# Fitting a minibinder to the surface of YbaA

How does a small protein grip a surface where oily methionines lie among charged and polar side chains? Covering the first is usually favorable, but covering the others strips away water that must be compensated. That is our problem on YbaA, an uncharacterized protein from Escherichia coli O157:H7.

Here is the target: MKYVDGFVVAVPADKKDAYREMAAKAAPLFKEFGALRIVECWASDVPDGKVTDFRMAVKAEENEEVVFSWIEYPSKEVRDAANQKMMSDPRMKEFGESMPFDGKRMIYGGFESIIDE

And our starting binder, 92 residues long: SELEKMLKKAIKILKEGDPEKISSYRSEFNSYMQGYDFKKDLEGVDFLEELAKDEENKKLLKKFFSQMNPFIAYELFAIINGDEEYLEKLRQ

Here is the predicted structure of the unmutated complex.
């Protein structure tokens, strides 16, 4: 079963195109390091909750929208190796310097798929 | 500095090699680094640079940091790799 890196991030709404451009440039690099699939999703119908919701999870500000994203890998071992390679790859420096969002508010984690239909 | 203490502990745990201890400590380290300002702890930066001169330590730290939030980890990687542009900006 696949291993998944999941992300939720708040991106200024007027930076949607910049975010898309960055994601498009990064996707081939993820694939090069072993990712099977990369999906980036911009908020469309994200309800506000009283207890919790996507916006609360990342402390989204009034001018920001939530991005929900994931990267599928064939295994945790491939995912761990990919992360190490990417953090050392000089091509990734461009993305770190040009981030159109506050990366420290991004939530991030690795997940084992338990149903994959 | 507090970063020095955290890094010394990281190396000790990494050399012991217990995956559960490493994972648990990485979570603590990631939490510590939220809101961390390297400009306010140049002694910690100098210590990390010195630590990375040992190739075994450098390899262990790269693996350790690579499993953290990448937007927290990228500054740590810049320091370990001796990124002159980043280090000059940090010391301004």
């Amino acid at each position: 079963m696949k291993y998944v890196d999941g992300f939720v991030v708040a991106v200024p709404a007027d930076k949607k195109d910049a975010y898309r451009e960055m994601a498009a440039k990064a996707a081939p690099l993820f694939k090069e390091f072993g990712a099977l699939r990369i999906v980036e999703c911009w908020a469309s119908d994200v309800p506000d909750g009283k207890v919790t919701d996507f916006r609360m999870a990342v402390k989204a500000e009034e001018n920001e929208e939530v991005v929900f994203s994931w990267i599928e890998y064939p295994s945790k071992e491939v995912r761990d190796a990919a992360n190490q390679k990417m953090m050392s790859d000089p091509r990734m420096k461009e993305f770190g310097e040009s981030m159109p969002f506050d990366g420290k508010r991004m939530i991030y984690g690795g997940f084992e798929s338990i149903i994959d239909e | 500095s507090e970063l020095e203490k955290m890094l010394k502990k990281a190396i000790k745990i990494l050399k012991e090699g217990d995956p559960e201890k490493i994972s648990s400590y990485r979570s603590e380290f990631n939490s510590y680094m939220q809101g961390y300002d390297f400009k306010k702890d140049l002694e910690g930066v100098d210590f990390l640079e010195e630590l990375a001169k040992d190739e075994e330590n450098k390899k262990l730290l790269k693996k350790f940091f690579s499993q953290m939030n990448p937007f927290i980890a990228y500054e740590l990687f810049a320091i370990i790799n001796g990124d002159e542009e980043y280090l000059e900006k940090l010391r301004q």

Nothing here has been measured; every structure and outcome is a model's prediction. Each variant mutates the working design, meaning the best binder so far, and residues are the binder's unless I assign them to the target.

## 1. Ser23 to Lys, Lys59 to Glu, Asn81 to Leu

These three mutations together bring a predicted gain in affinity. Asn81, in helix 5, has no stable partner, whereas leucine rests against target Ser88. Glu59 only grazes target Gln84, and position 23 makes no lasting contact. Leucine is the plausible contributor, though this variant cannot isolate it. We keep all three.

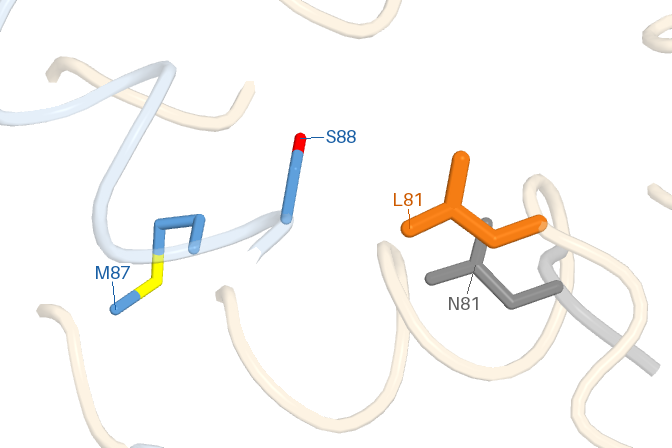
Asn81 to Leu, with the old side chain gray, the new one orange, and target Met87 and Ser88 blue. Each close-up shows one of several predicted models, with close polar atoms joined by dashes; only those that persist from model to model count as bonds in the text.

## 2. Phe71 to Ser

Against the working design, Phe71 to Ser likely wins on binding. The ring, in helix 5, lies against target Met99, Phe101, Gly103 and Met106. Serine keeps the latter two contacts and hydrogen-bonds to the backbone of target Gly103. Apparently that bond suits this spot better than hydrophobic bulk. Serine stays.

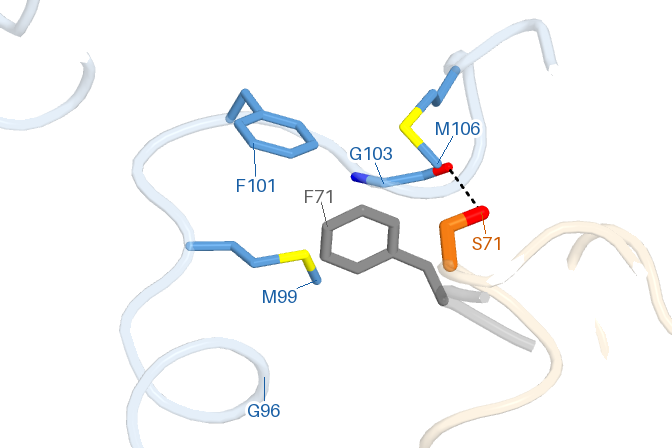
Phe71 to Ser, with target Met99, Phe101, Gly103 and Met106.

## 3. Lys63 to Ser, Asn69 to Leu, Phe77 to Thr

After these mutations, predicted binding deteriorates sharply. Beforehand, Asn69 bonds to the backbone of target Met106, and Phe77 covers target Met87 and Ser88. Either loss could matter, but the variant cannot be placed reliably, so we have no new contacts to inspect.

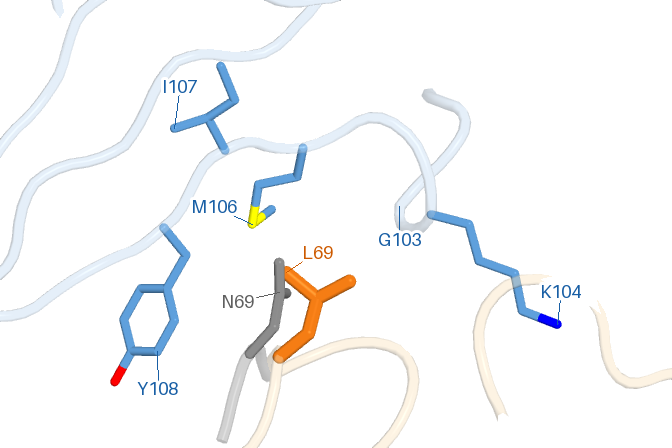
Asn69 to Leu, with target Gly103, Met106 and Tyr108.

## 4. Met68 to Leu, Asp83 to Tyr

Following these two loop mutations, computed affinity increases. Position 68 only brushes target Tyr108 either way, and tyrosine, like aspartate, lies against target Lys93. Nearby, Tyr74 gains a bond to that lysine's backbone, while Gln67 gains one to target Asn83. Perhaps the ring suits lysine's hydrocarbon stem. Both mutations join the working design.

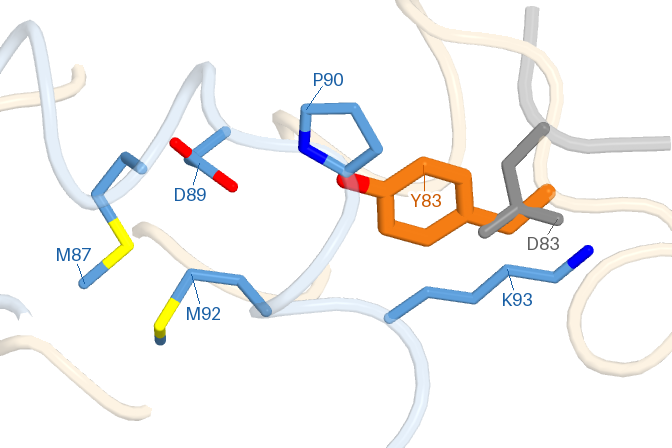
Asp83 to Tyr, with target Pro90, Met92 and Lys93.

## 5. Ser71 to Phe

If we change Ser71 to Phe, the binder is expected to bind worse. The restored ring touches target Gly103 and Lys104 but cannot make serine's hydrogen bond, and Gln67 loses target Arg79 and Asp80. This again suggests that a small polar group fits better, so we retain serine.

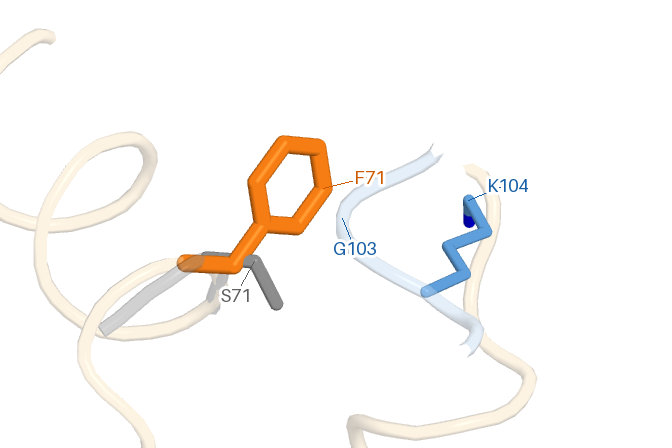
Ser71 to Phe, with target Gly103 and Lys104.

## 6. Leu81 to Asp

The Leu81 to Asp variant shows a large predicted loss in affinity. Packing against target Ser88 disappears, and Gln67 loses its bond to target Arg79. Aspartate finds no steady partner, probably because its short, charged side chain prefers water.

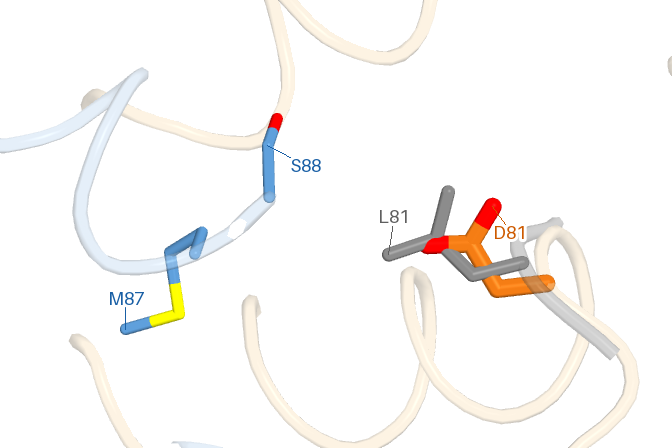
Leu81 to Asp, with target Met87 and Ser88.

## 7. Asn69 to Tyr, Tyr74 to His

Against the working design, this pair likely loses heavily on binding. Both original residues hydrogen-bond to the target backbone, Asn69 at Met106 and Tyr74 at Lys93. Such bonds demand precise reach, which both mutations alter, but without a trustworthy complex that explanation remains a guess.

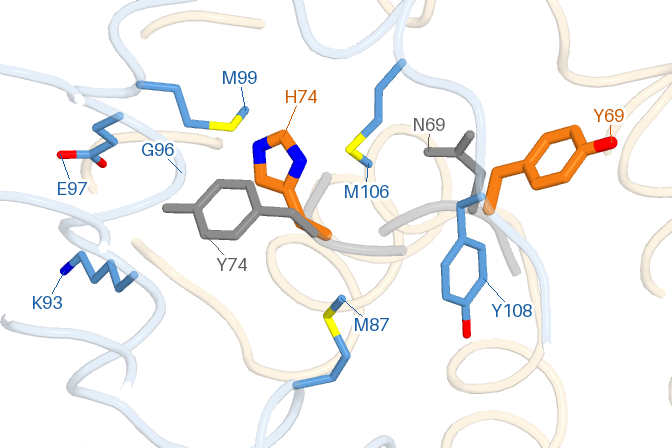
Asn69 to Tyr and Tyr74 to His, with target Lys93, Gly96, Met106 and Tyr108.

## 8. Gly35 to Glu, Leu68 to Met

After these mutations, modelled binding remains comparable. Glu35 gives up glycine's faint contact with target Lys104, although the backbones of Met33 and Gln34 now bond to that lysine. Methionine grazes target Tyr108 just as leucine does, suggesting either will serve. The working design stands.

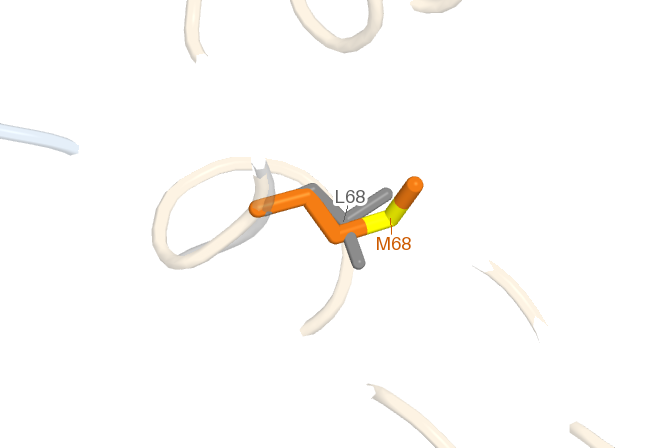
Leu68 to Met, with no target residue near enough to draw.

## 9. Gly35 to Tyr, Ser66 to Val, Leu81 to Asp

With these three mutations, predicted affinity decreases steeply. Valine preserves serine's packing against target Asn83 and Gln84, but neither Tyr35 nor Asp81 holds a contact, and Gln67 loses target Arg79 and Asp80. Asp81 alone was very costly, so it could account for this.

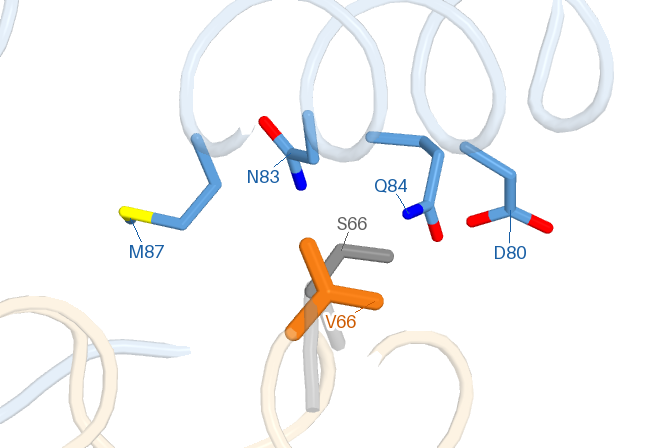
Ser66 to Val, with target Asp80, Asn83, Gln84 and Met87.

## 10. Asn69 to Trp, Tyr83 to Asp, Glu85 to Phe

Make these mutations, and the binder is predicted to bind far worse. No reliable arrangement emerges. Removing Glu85's charge near target Glu97 might ease repulsion, but we also replace a small backbone-bonding residue with a bulky one and take the ring away from target Lys93. We cannot apportion the blame.

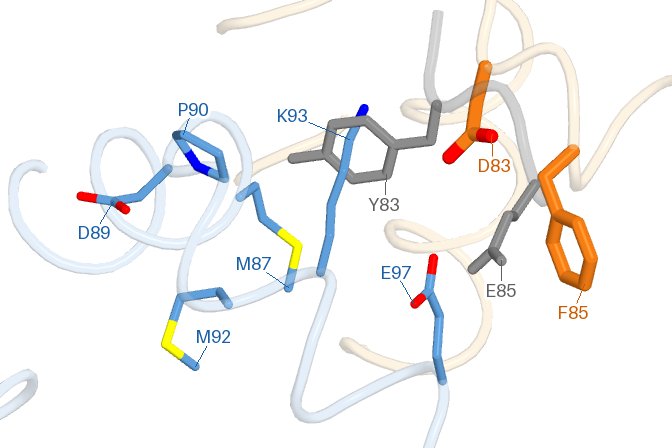
Tyr83 to Asp and Glu85 to Phe, with target Lys93 and Glu97.

## 11. Ser71 to Phe, Tyr86 to Phe

This double variant gives a computed loss in affinity. Position 86 skims target Glu97 with either ring. Phe71 touches target Met99, Gly103 and Lys104, yet serine's backbone bond goes, as does Asn69's. Once more, broader packing seems a poor trade for hydrogen bonds.

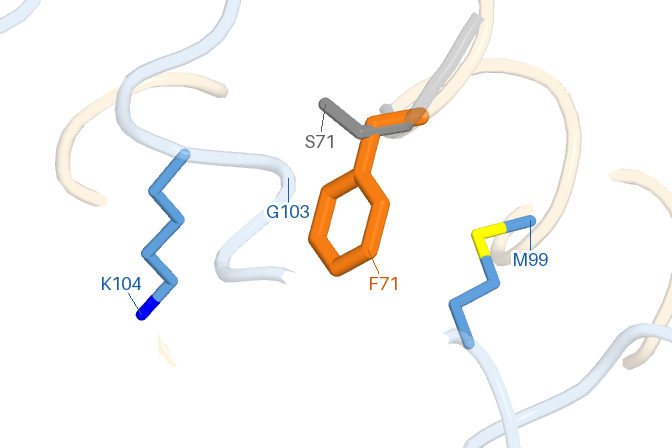
Ser71 to Phe, with target Met99, Gly103 and Lys104.

## 12. Gly35 to Tyr, Glu59 to Thr

Compared with the working design, this pair likely loses on binding. Tyrosine, like glycine, hardly reaches target Lys104, and threonine drops a marginal contact with target Gln84. Elsewhere Gln67 loses target Asn83 while other contacts form, so the contacts offer no clear explanation.

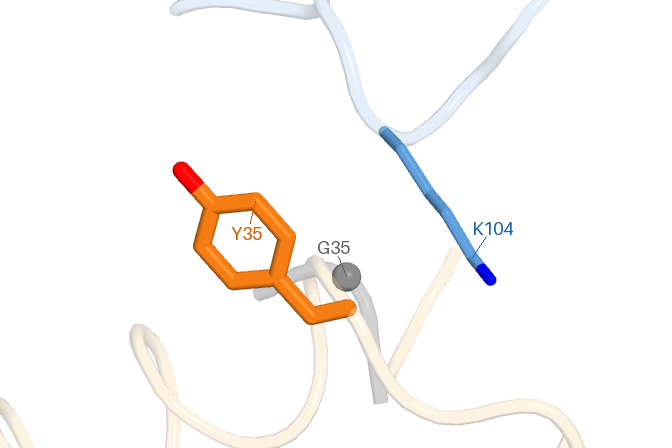
Gly35 to Tyr, with target Lys104.

## 13. Gly35 to Ser, Tyr74 to Arg, Tyr83 to Asp

Predicted binding deteriorates after these mutations. Arg74 bonds to the backbone of target Gly96 but gives up tyrosine's hold on target Met92 and Lys93. Asp83 forms a salt bridge with that lysine, yet sits near the target's negative Glu97, which may offset the attraction. Ser35 has no steady partner.

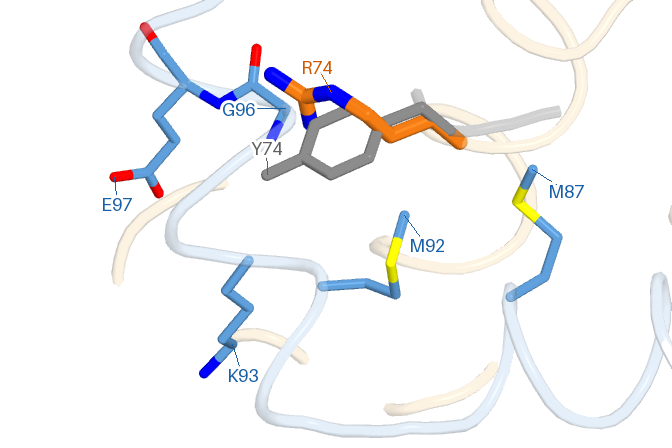
Tyr74 to Arg, with target Met92, Lys93 and Gly96.

## 14. Leu68 to Met, Tyr83 to Gln

Following this pair, modelled affinity decreases. Glutamine scarcely reaches target Lys93, and Tyr74 loses its bond there, although Glu85 gains a salt bridge to that lysine. Since Met68 seemed tolerable earlier, suspicion falls on the missing ring.

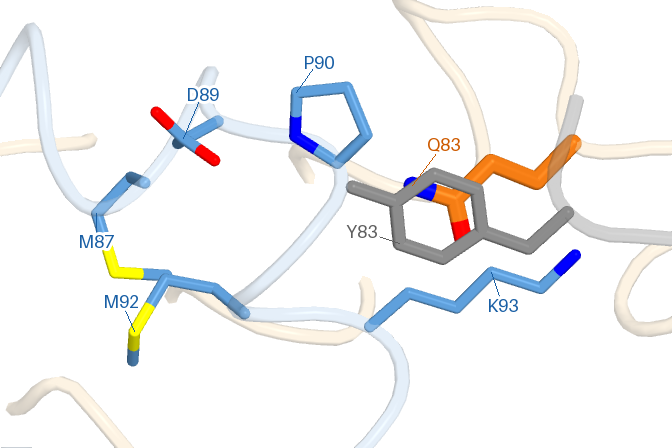
Tyr83 to Gln, with target Pro90, Met92 and Lys93.

## 15. Lys63 to His, Phe77 to Ser, Tyr83 to Ala

With these mutations made, the binder is expected to bind much worse. Lys63 only grazes the target, but the two rings being removed cover target Met87, Ser88 and Lys93. Small replacements presumably leave that stretch bare, though the variant's placement is too uncertain to tell.

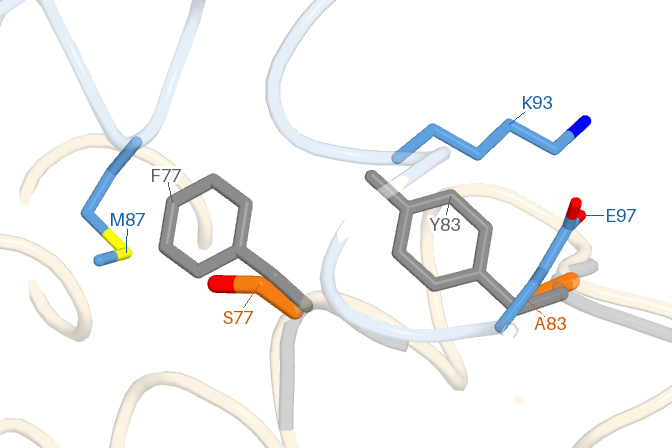
Phe77 to Ser and Tyr83 to Ala, with the old binder overlaid on the new pose beside target Met87, Lys93 and Glu97.

## 16. Gln67 to Asn, Phe77 to Val

This variant yields a predicted loss in affinity. Asparagine, one carbon shorter, bonds to target Asp80 and Asn83 but misses target Arg79. Valine keeps target Met87, while both it and Leu81 let go of target Ser88. Reduced reach at either mutated position could be responsible.

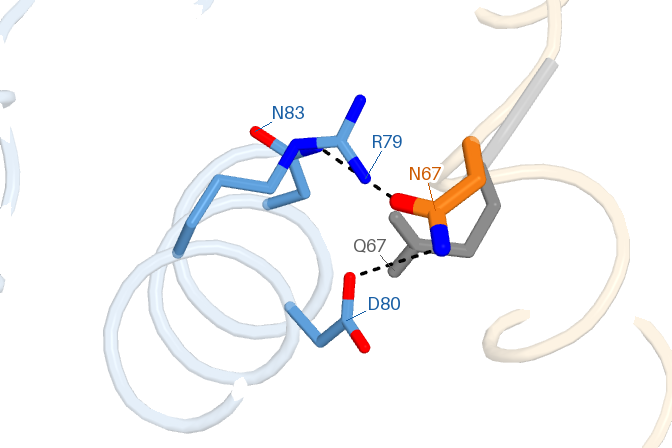
Gln67 to Asn, with target Arg79, Asp80 and Asn83.

## 17. Phe77 to Val, Glu85 to Gln

Against the working design, this pair likely loses on binding by a wide margin. Gln85 replaces a like-charge encounter with packing against target Glu97, which looks harmless. But positions 77 and 81 again lose target Ser88, and Gln67 loses target Arg79. I suspect valine, though it is not tested alone.

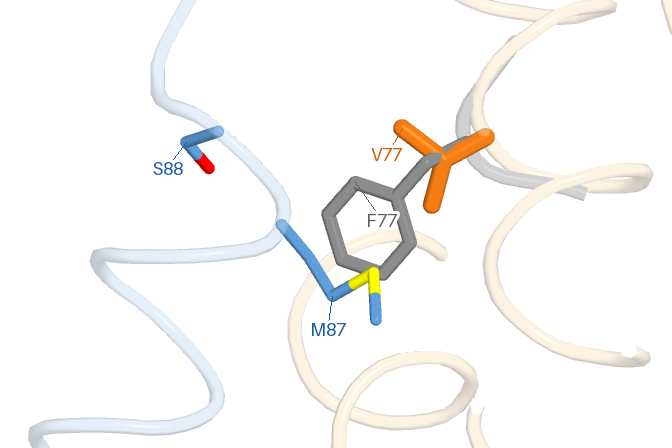
Phe77 to Val, with target Met87 and Ser88.

## 18. Tyr36 to Ser

After Tyr36 to Ser, computed binding deteriorates severely, leaving no dependable complex. This loop tyrosine only brushes target Lys104, so its contacts cannot explain the result. It may instead support the binder's own fold.

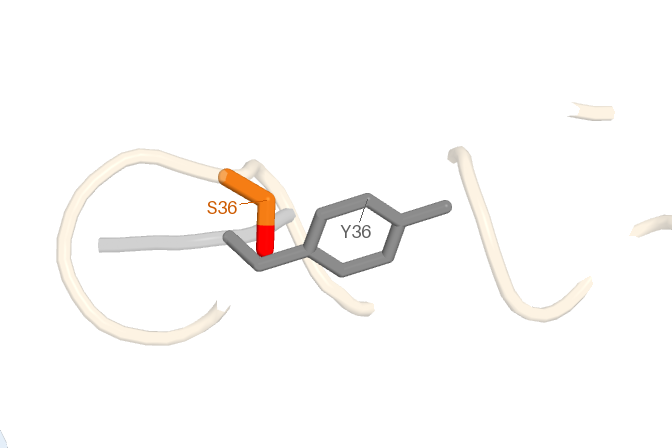
Tyr36 to Ser, with no target residue within drawing distance.

## 19. Tyr83 to Asn

Following Tyr83 to Asn, predicted affinity decreases relative to the working design. Asparagine still touches target Lys93, but Tyr74's bond to that residue and Gln67's to target Asn83 both vanish. This single mutation supports a role for the tyrosine, perhaps in seating the neighboring helices.

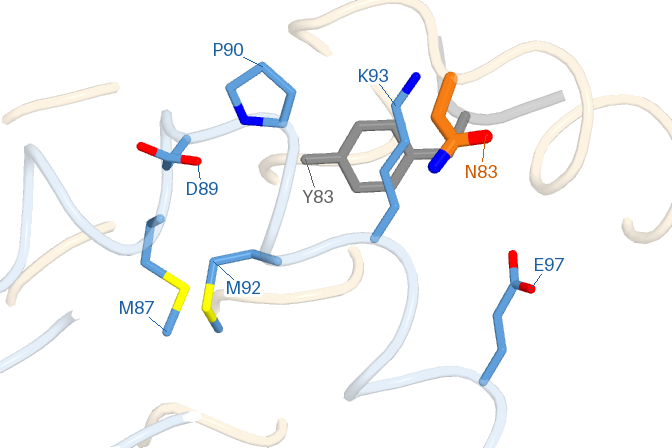
Tyr83 to Asn, with target Pro90, Lys93 and Glu97.

## What the target asks for

The best design overall is variant 4: SELEKMLKKAIKILKEGDPEKIKSYRSEFNSYMQGYDFKKDLEGVDFLEELAKDEENKELLKKFFSQLNPSIAYELFAIILGYEEYLEKLRQ

It carries Ser23 to Lys, Lys59 to Glu, Met68 to Leu, Phe71 to Ser, Asn81 to Leu and Asp83 to Tyr. Its predicted binding is far better than the starting design's, with moderate confidence in the interface.

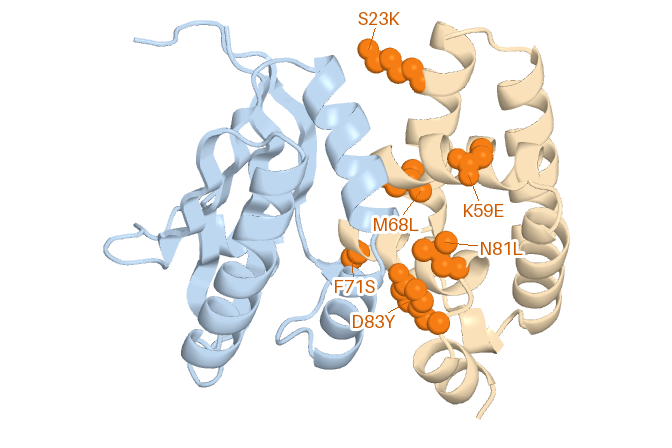
The final complex, with the target pale blue, the binder pale orange and the mutated side chains as orange spheres.

The predictions favor an interface in two parts. One is polar: Gln67 reaches target Arg79, Asp80 and Asn83, while Asn69 and a small Ser71 bond to the target backbone at Met106 and Gly103. Ser66 and Pro70 pack alongside. The other calls for aromatic or hydrophobic bulk: Phe77 and Leu81 over the target's Met87 and Ser88 patch, and Tyr74 and Tyr83 around its Lys93. The evidence is cleanest at binder positions 71, 81 and 83, since 67, 69, 74 and 77 change only in combination.

The predictions also favor keeping Tyr36, despite its slight contact. They argue against phenylalanine at 71, aspartate at 81 and, more tentatively, extra bulk at 69 or a smaller residue at 77. And at 83 they prefer the tyrosine ring to an amide or an acid, even with the target's lysine right beside it.